The target was a YbaB/EbfC family DNA-binding protein from Nonomuraea deserti.

Target sequence: MAVSEPDAAIGRLESLTGTGESPGGRARAVVSAGGLVEEISLGPRAMRMTSQELTAEVLAAVEGARTDERRKAQQVMSEALGEAIAPDELDPDKVAARLARMLASVEALRPSGQV

Starting antibody Fv, numbered sequentially along each chain: VH: QVQLQESGPGLVKPSETLSLTCTVSGGSISDSLEEWGWIRQPPGKGLEWIGSIDHRGSTEYNPSLKSRVTISVDTSKNQFSLKMNSMTAADTAVYYCAREPEITIRGGLLDDGELFDYWGQGTLVTVSS VL: QSALTQPPSVSGAPGQRVAISCTGSSANIGAGRGVHWYQQLPRTAPKLLIYGNSLRPSGVPDRFSGSQSGTSASLVITGLQPEDEADYFCQSWDSSLKALVFGTGTKVTVL

Predicted complex (target, then binder):
Amino acid sequence: MAVSEPDAAIGRLESLTGTGESPGGRARAVVSAGGLVEEISLGPRAMRMTSQELTAEVLAAVEGARTDERRKAQQVMSEALGEAIAPDELDPDKVAARLARMLASVEALRPSGQV
Amino acid sequence: QVQLQESGPGLVKPSETLSLTCTVSGGSISDSLEEWGWIRQPPGKGLEWIGSIDHRGSTEYNPSLKSRVTISVDTSKNQFSLKMNSMTAADTAVYYCAREPEITIRGGLLDDGELFDYWGQGTLVTVSS
Amino acid sequence: QSALTQPPSVSGAPGQRVAISCTGSSANIGAGRGVHWYQQLPRTAPKLLIYGNSLRPSGVPDRFSGSQSGTSASLVITGLQPEDEADYFCQSWDSSLKALVFGTGTKVTVL
């Protein structure tokens, strides 16, 4: 794996977002790298729901967004590593640690003084 | 910016079906949780909500009109449409299409919903025998 | 009769203050549903003026303000201008009718 591939993959992973919509179409979520929720959107009819219904819709949208982010991260990692990676292997913390270790190994091989 | 434009016949005979189309530009019907509505206004009178539709085809109708109204969406053409059966003189009105924006929570801000932020210019439909 | 009732007309001289009431019920405004206001200039489509009881969209002058108390809402225009002559409608959701409802409308005349 070339040094530029892991560096590019880390940048792509850090800029990824995932989006998801609840099955009923009442809520939508956007998450960033690591599954951090950036945005919750509700349809115009959302305020007619009970608080229990609204909570279920929001949680479903967030889970969908996190699944979408993991799927996109799997694609980035598969392209960078040249191998298929299962979605559950793409825990953001594990991926970040794996990439950090790979980058450290490659950096140790670089000639001194190179930019 | 989003723009809406109504199109369809301006004259309908009694007992026939009204068919109107709203074309959306400057935005996409399929990209968000927005809903798309039809509202009418008899000449010199107030506004009446007819119904709304989302990009998935889920509809909601004013119960007073529900038995004779169908709203549909064609996301590939970025359009939504109104059909209203059994037209009478009482249905003579200007018909508007309009957008209901989604409610977005960003940084703790919550916008209110169930409002119409963009409107078409309206099309007069006359029901005349 | 109507779910949201407004006075048929109000008037004022340029520079004056006018207020438009919107009287609802426990099924709409009284249930905490947001009240929205629209301005309809002659022969034009309605335009959103106030939303969520008191918020102004970009481009709406701050001389327009809205408020809500109990089962009623109010739109206030200060510094009345000739271009404010229009019809004004309130709007909310009504849980009894299961419908979005508009007020009866108020014609504002600038003397």

All structures and outcomes described here were computed, and none was measured.

## Variant 1: heavy P101Y

The predicted outcome of heavy P101Y, compared with the starting design, was a loss of binding. Heavy P101, in CDR-H3, had only grazed target P44, and with tyrosine there the antibody could not be placed reliably on the target. Proline restricts the backbone, so it may have mattered more for loop shape than for contact.

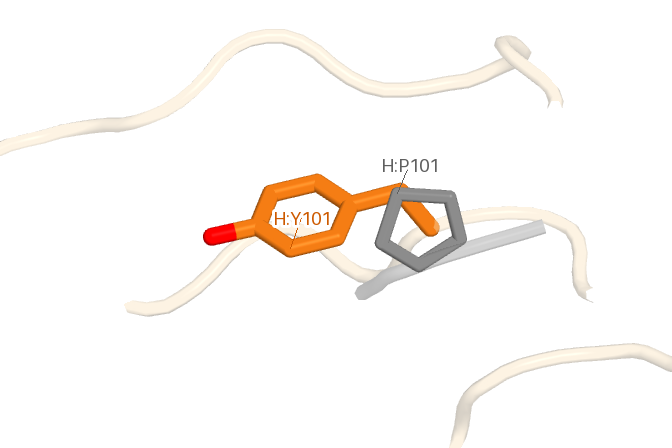
Heavy P101Y is overlaid on the earlier pose, with the old side chain gray and the new one orange; target residues, blue in these close-ups, are too distant to appear. Here and below, any dashes link polar atoms that lie close in one sampled model; only those that persist from model to model count as bonds in the text.

## Variant 2: heavy L33R + heavy E102Y

Taking on heavy L33R + heavy E102Y cost the binder predicted affinity. Heavy L33, in CDR-H1, had rested against target E21, A27, R28, S41, L42 and G43, while heavy E102, in CDR-H3, lay near the like-charged target E39. The variant had no dependable pose. An arginine beside target R28 could have been repelled, but neither edit could be blamed separately.

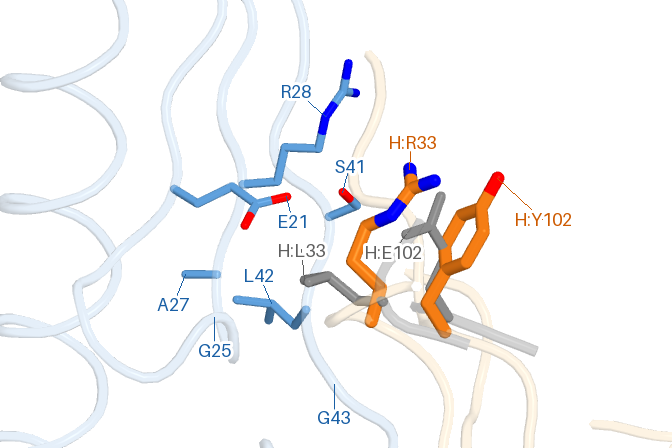
Heavy L33R + heavy E102Y is shown with target E21, G25, A27, R28 and S41 to G43.

## Variant 3: heavy I103Y

When heavy I103Y was introduced, predicted binding was essentially unchanged. Both residues packed against target L42 and formed a backbone hydrogen bond with it. Such main-chain pairing can survive a change of side chain, which probably explained the tolerance at this CDR-H3 position.

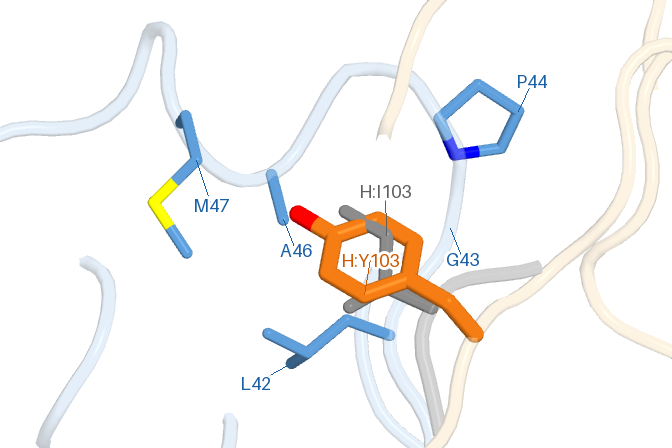
Heavy I103Y is shown with target L42, G43, P44, A46 and M47.

## Variant 4: light R33Y

As a result of light R33Y, predicted affinity was gained. The CDR-L1 arginine had merely brushed target M47 and R48, whereas tyrosine packed against R48. Exchanging a positive charge for an aromatic ring plausibly suited that positively charged neighbor.

Elsewhere, heavy E60 gained a salt bridge to target R45, heavy T104 a hydrogen bond to target S41, and heavy G107 a backbone hydrogen bond to target E38. Heavy R56 lost its packing on target G25, heavy I103 its packing on target L42, and heavy E114 its salt bridge to target R48. This variant became the best design so far.

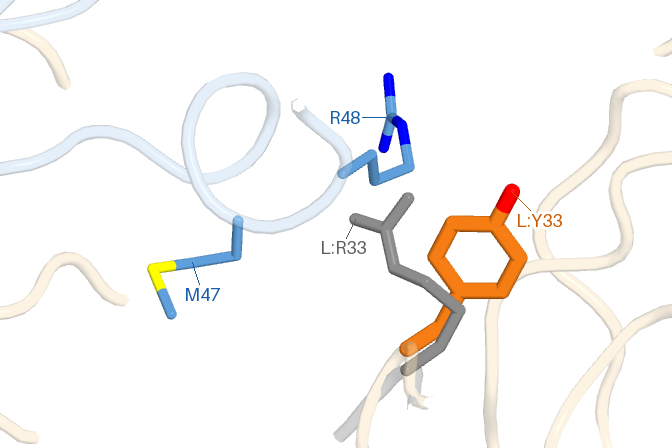
Light R33Y is shown with target M47 and R48.

## Variant 5: heavy T59S

With heavy T59S, the binder was predicted to hold the target less tightly than the best design so far. Both CDR-H2 residues made only marginal contact with target R45, so the contacts did not explain the loss. Threonine's branched side chain may have steadied the local strand.

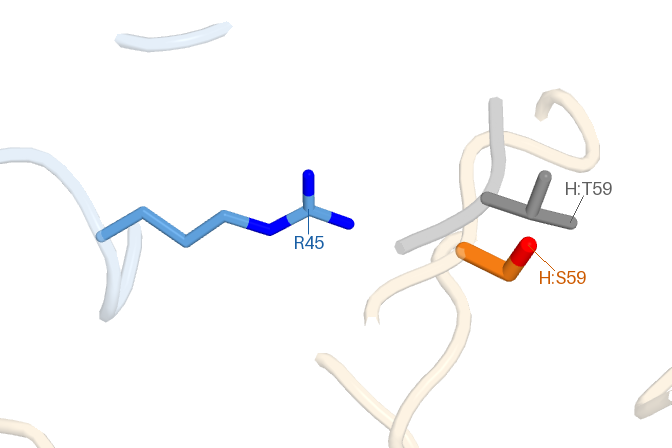
Heavy T59S is shown with target R45.

## Variant 6: heavy T104F + light Y33D

The computed outcome of heavy T104F + light Y33D was a wash against the best design so far. In CDR-H3, phenylalanine packed on target E39 and S41 but lacked threonine's hydrogen bond to S41. The light-chain aspartate, despite its complementary charge, made no lasting contact with target R48.

Heavy E102 picked up a hydrogen bond to target S41, and heavy R56 and I103 regained their packing. Heavy S58 lost its hydrogen bonds to target R45, and heavy L33 its packing on target S41. Gains and losses may have canceled, and neither edit was kept.

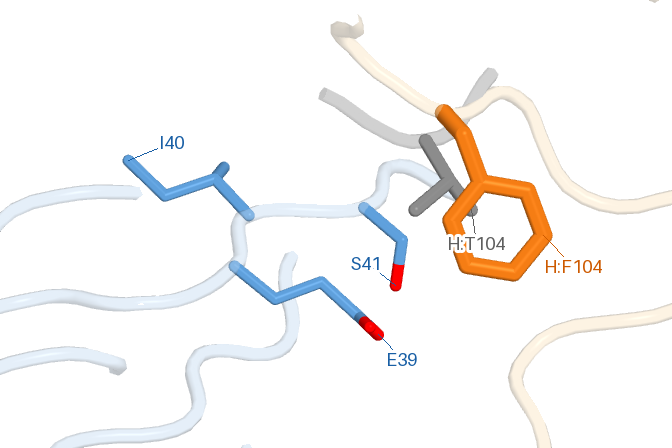
Heavy T104F is shown with target E39, I40 and S41.

## Variant 7: heavy E35W + heavy R56I

Adopting heavy E35W + heavy R56I brought no real change in predicted binding. In CDR-H1, tryptophan preserved the packing on target P44 and R45 but gave up glutamate's salt bridges to target R26 and R45. In CDR-H2, isoleucine lay against target G24, replacing arginine's salt bridge to target E21 and hydrogen bonds to the backbone of target S22 and P23.

Heavy S58 also lost its bonds to target R45, and heavy E102 a salt bridge to target R28. New contacts may have compensated: heavy E100 paired with target R45, heavy H55 packed on target E21, and the heavy D31 backbone bonded to target R28.

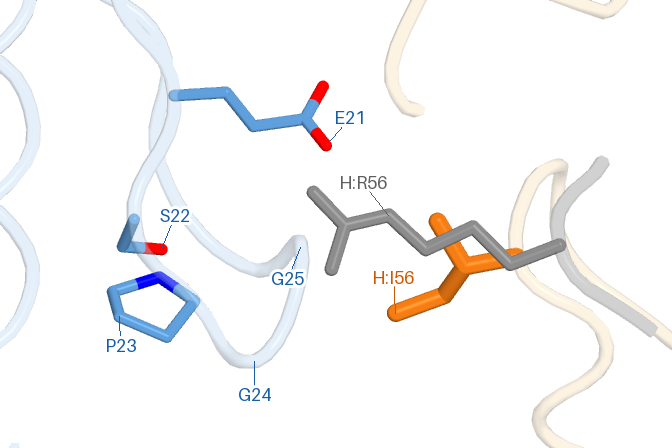
Heavy R56I is shown with target E21 to G25.

## Variant 8: heavy L115G

When heavy L115G entered the best design so far, predicted binding improved. Neither residue at this CDR-H3 position touched the target consistently. Heavy R56 regained its packing on target G25 and heavy G107 lost its backbone bond to target E38, which did not clearly explain the gain. Glycine may have let the long loop settle more favorably. The edit was carried forward.

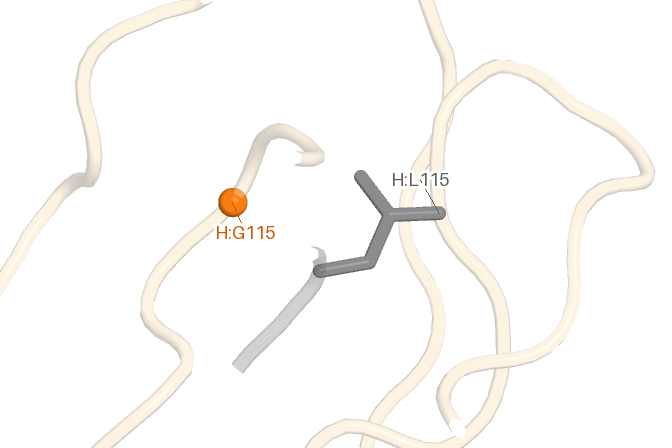
Heavy L115G is shown with no target residue near enough to be drawn.

## Variant 9: heavy E35D

Predicted affinity was neither gained nor lost through heavy E35D. The shorter acid still packed on target P44 and R45 and kept the salt bridge to R45. The bridge to target R26 disappeared, as did that between heavy E102 and target R28, suggesting that both were dispensable.

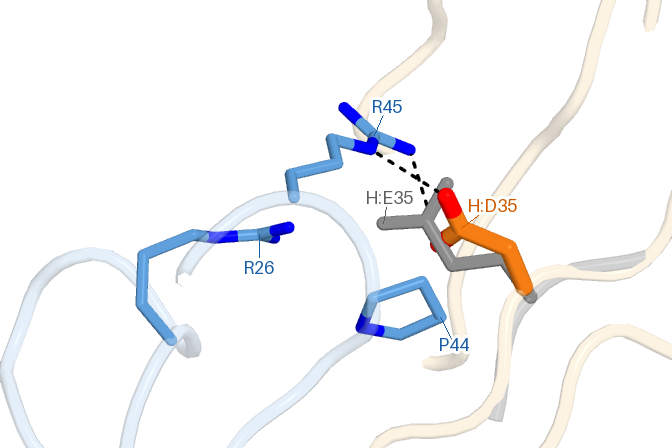
Heavy E35D is shown with target R26, P44 and R45.

## Variant 10: heavy E102G

With heavy E102G, the modelled binder held the target about as tightly as the best design so far. Glycine gave up the salt bridge to target R28 and only skimmed target L42, G43 and P44. That ion pair apparently contributed little, perhaps because pairing charges also costs them contact with water.

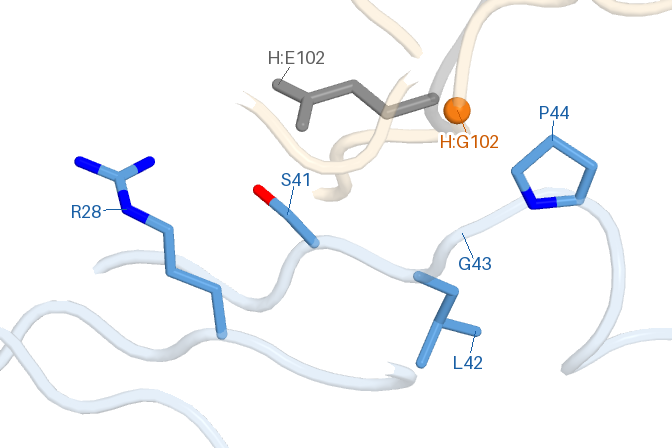
Heavy E102G is shown with target R28 and S41 to P44.

## Variant 11: heavy E35P

The predicted outcome of heavy E35P, relative to the best design so far, was a large loss. Proline still packed on target P44 and R45 but could not form salt bridges to target R26 and R45. Heavy D54 switched its bridge from target R26 to R45, which also gained hydrogen bonds from heavy S52. Heavy E102 lost target R28, and heavy I103 lost its packing on target M47.

Because tryptophan had been tolerated here, albeit with a second edit, the missing charge seemed an incomplete explanation. Proline, rigid and lacking a backbone NH, may have distorted the base of CDR-H1.

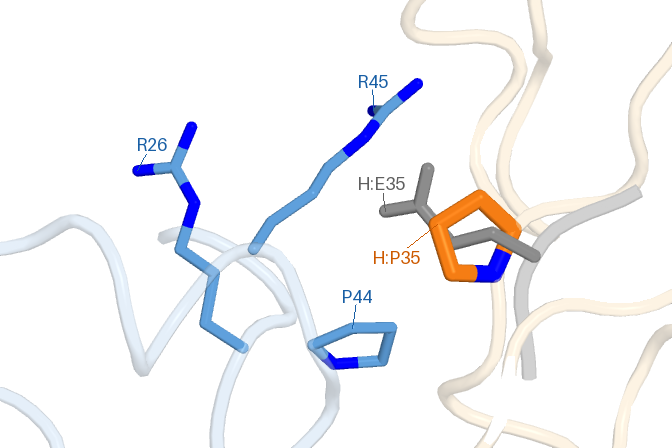
Heavy E35P is shown with target R26, P44 and R45.

## Variant 12: light W93Y

Taking on light W93Y left predicted binding much as it was. Tryptophan and tyrosine both packed on target R48 from CDR-L3. An aromatic face suits arginine's flat, charged group, and the smaller ring appeared sufficient.

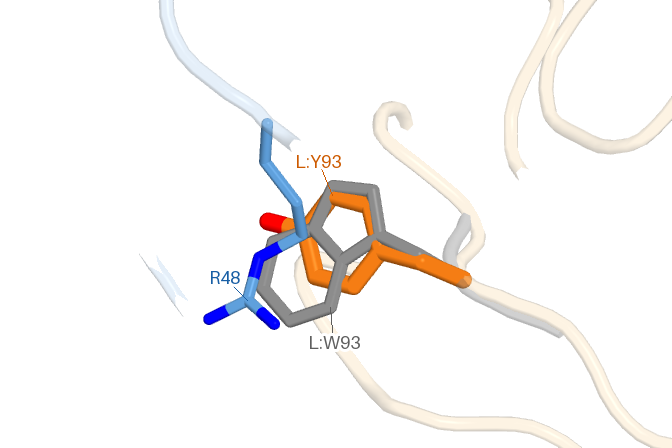
Light W93Y is shown with target R48.

## Variant 13: heavy E34D + heavy H55Y

When heavy E34D + heavy H55Y was introduced into the best design so far, computed binding improved. Neither acid at heavy position 34, in CDR-H1, had a persistent target contact. In CDR-H2, histidine had scarcely reached target E21, while the longer tyrosine packed against it and formed a hydrogen bond. That contact was a plausible source of the gain, although the edits were not tested separately. Both were kept.

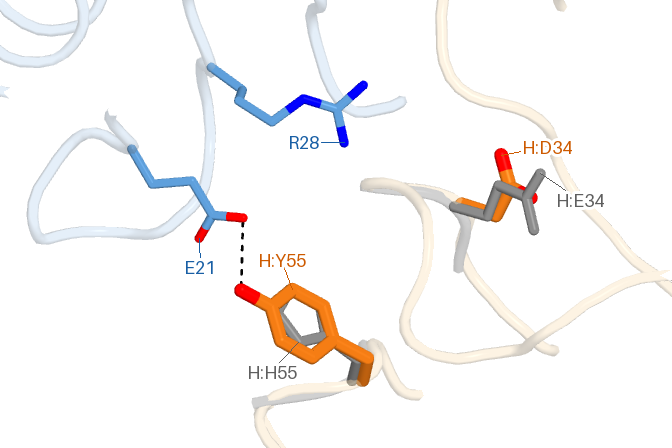
Heavy E34D + heavy H55Y is shown with target E21 and R28.

## Variant 14: heavy T59V + light L100I

Heavy T59V + light L100I neither raised nor lowered predicted affinity. Valine, like threonine, only grazed target R45, and isoleucine in CDR-L3 lost leucine's faint contact with target R48. Valine shares threonine's branching while serine shares its hydroxyl, so shape seemed the more important feature at heavy position 59, though the accompanying edit left some doubt.

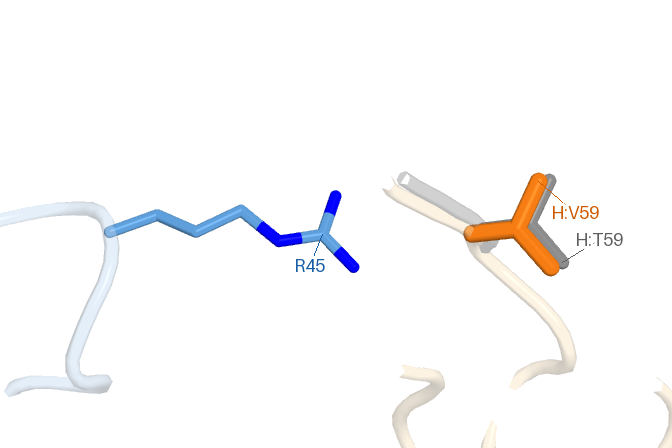
Heavy T59V is shown with target R45.

## Variant 15: heavy L33Y

With heavy L33Y, the binder was expected to bind about as tightly as the best design so far. Tyrosine kept leucine's contacts, extended over target G25 and R26, and hydrogen-bonded to target E21 and the backbone of target A27. However, heavy Y55 lost its hold on target E21, and heavy R56 its bond to the target P23 backbone. The tyrosines apparently competed for one site, so the edit was not kept.

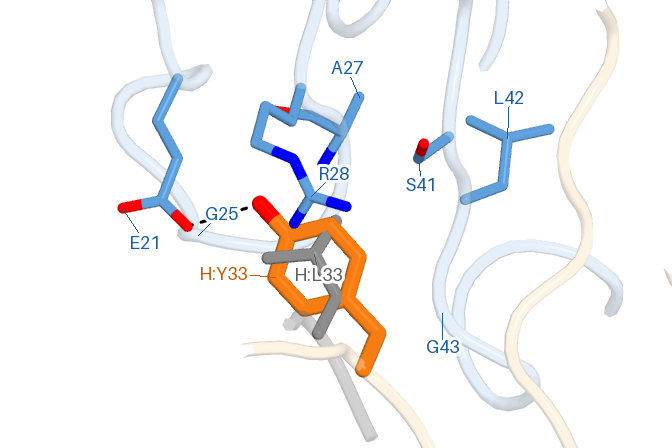
Heavy L33Y is shown with target E21, G25, A27, R28 and S41 to G43.

## What the predictions favored

The best design overall was variant 13, carrying light R33Y + heavy L115G + heavy E34D + heavy H55Y. Its predicted binding was far better than that of the starting design, with moderate confidence in the modelled interface.

Final sequence: VH: QVQLQESGPGLVKPSETLSLTCTVSGGSISDSLDEWGWIRQPPGKGLEWIGSIDYRGSTEYNPSLKSRVTISVDTSKNQFSLKMNSMTAADTAVYYCAREPEITIRGGLLDDGEGFDYWGQGTLVTVSS VL: QSALTQPPSVSGAPGQRVAISCTGSSANIGAGYGVHWYQQLPRTAPKLLIYGNSLRPSGVPDRFSGSQSGTSASLVITGLQPEDEADYFCQSWDSSLKALVFGTGTKVTVL

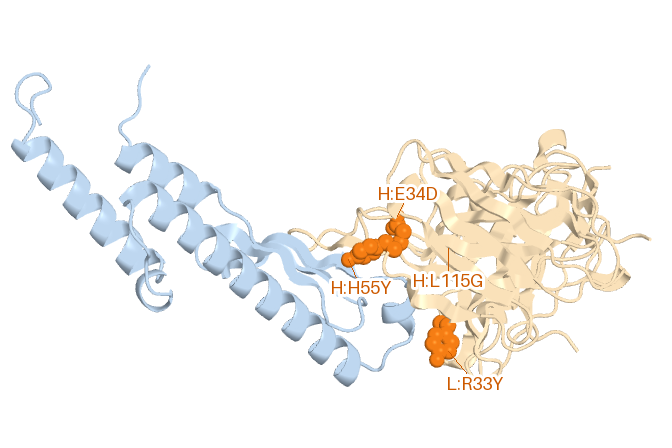
The final complex is shown with the target pale blue, the binder pale orange and the changed side chains as orange spheres.

The predictions favored a CDR-H3 that paired its backbone, at heavy I103 and I105, with the target strand at L42 and I40. Leucine or tyrosine at heavy 33 covered the neighboring patch around target A27 and R28. Target E21 suited a hydrogen-bonding tyrosine at heavy 55, alongside heavy R56, and a second tyrosine added nothing.

Target R45 was met by acids at heavy 35 and 60 and by heavy S58, although individual polar contacts were often replaceable. Target R48 suited aromatic rings at light 33 and 93. Away from direct contact, the predictions favored glycine at heavy 115, proline at heavy 101 and a branched residue at heavy 59. They disfavored proline at heavy 35 most clearly, along with tyrosine at heavy 101, serine at heavy 59, and the combination of arginine at heavy 33 with tyrosine at heavy 102.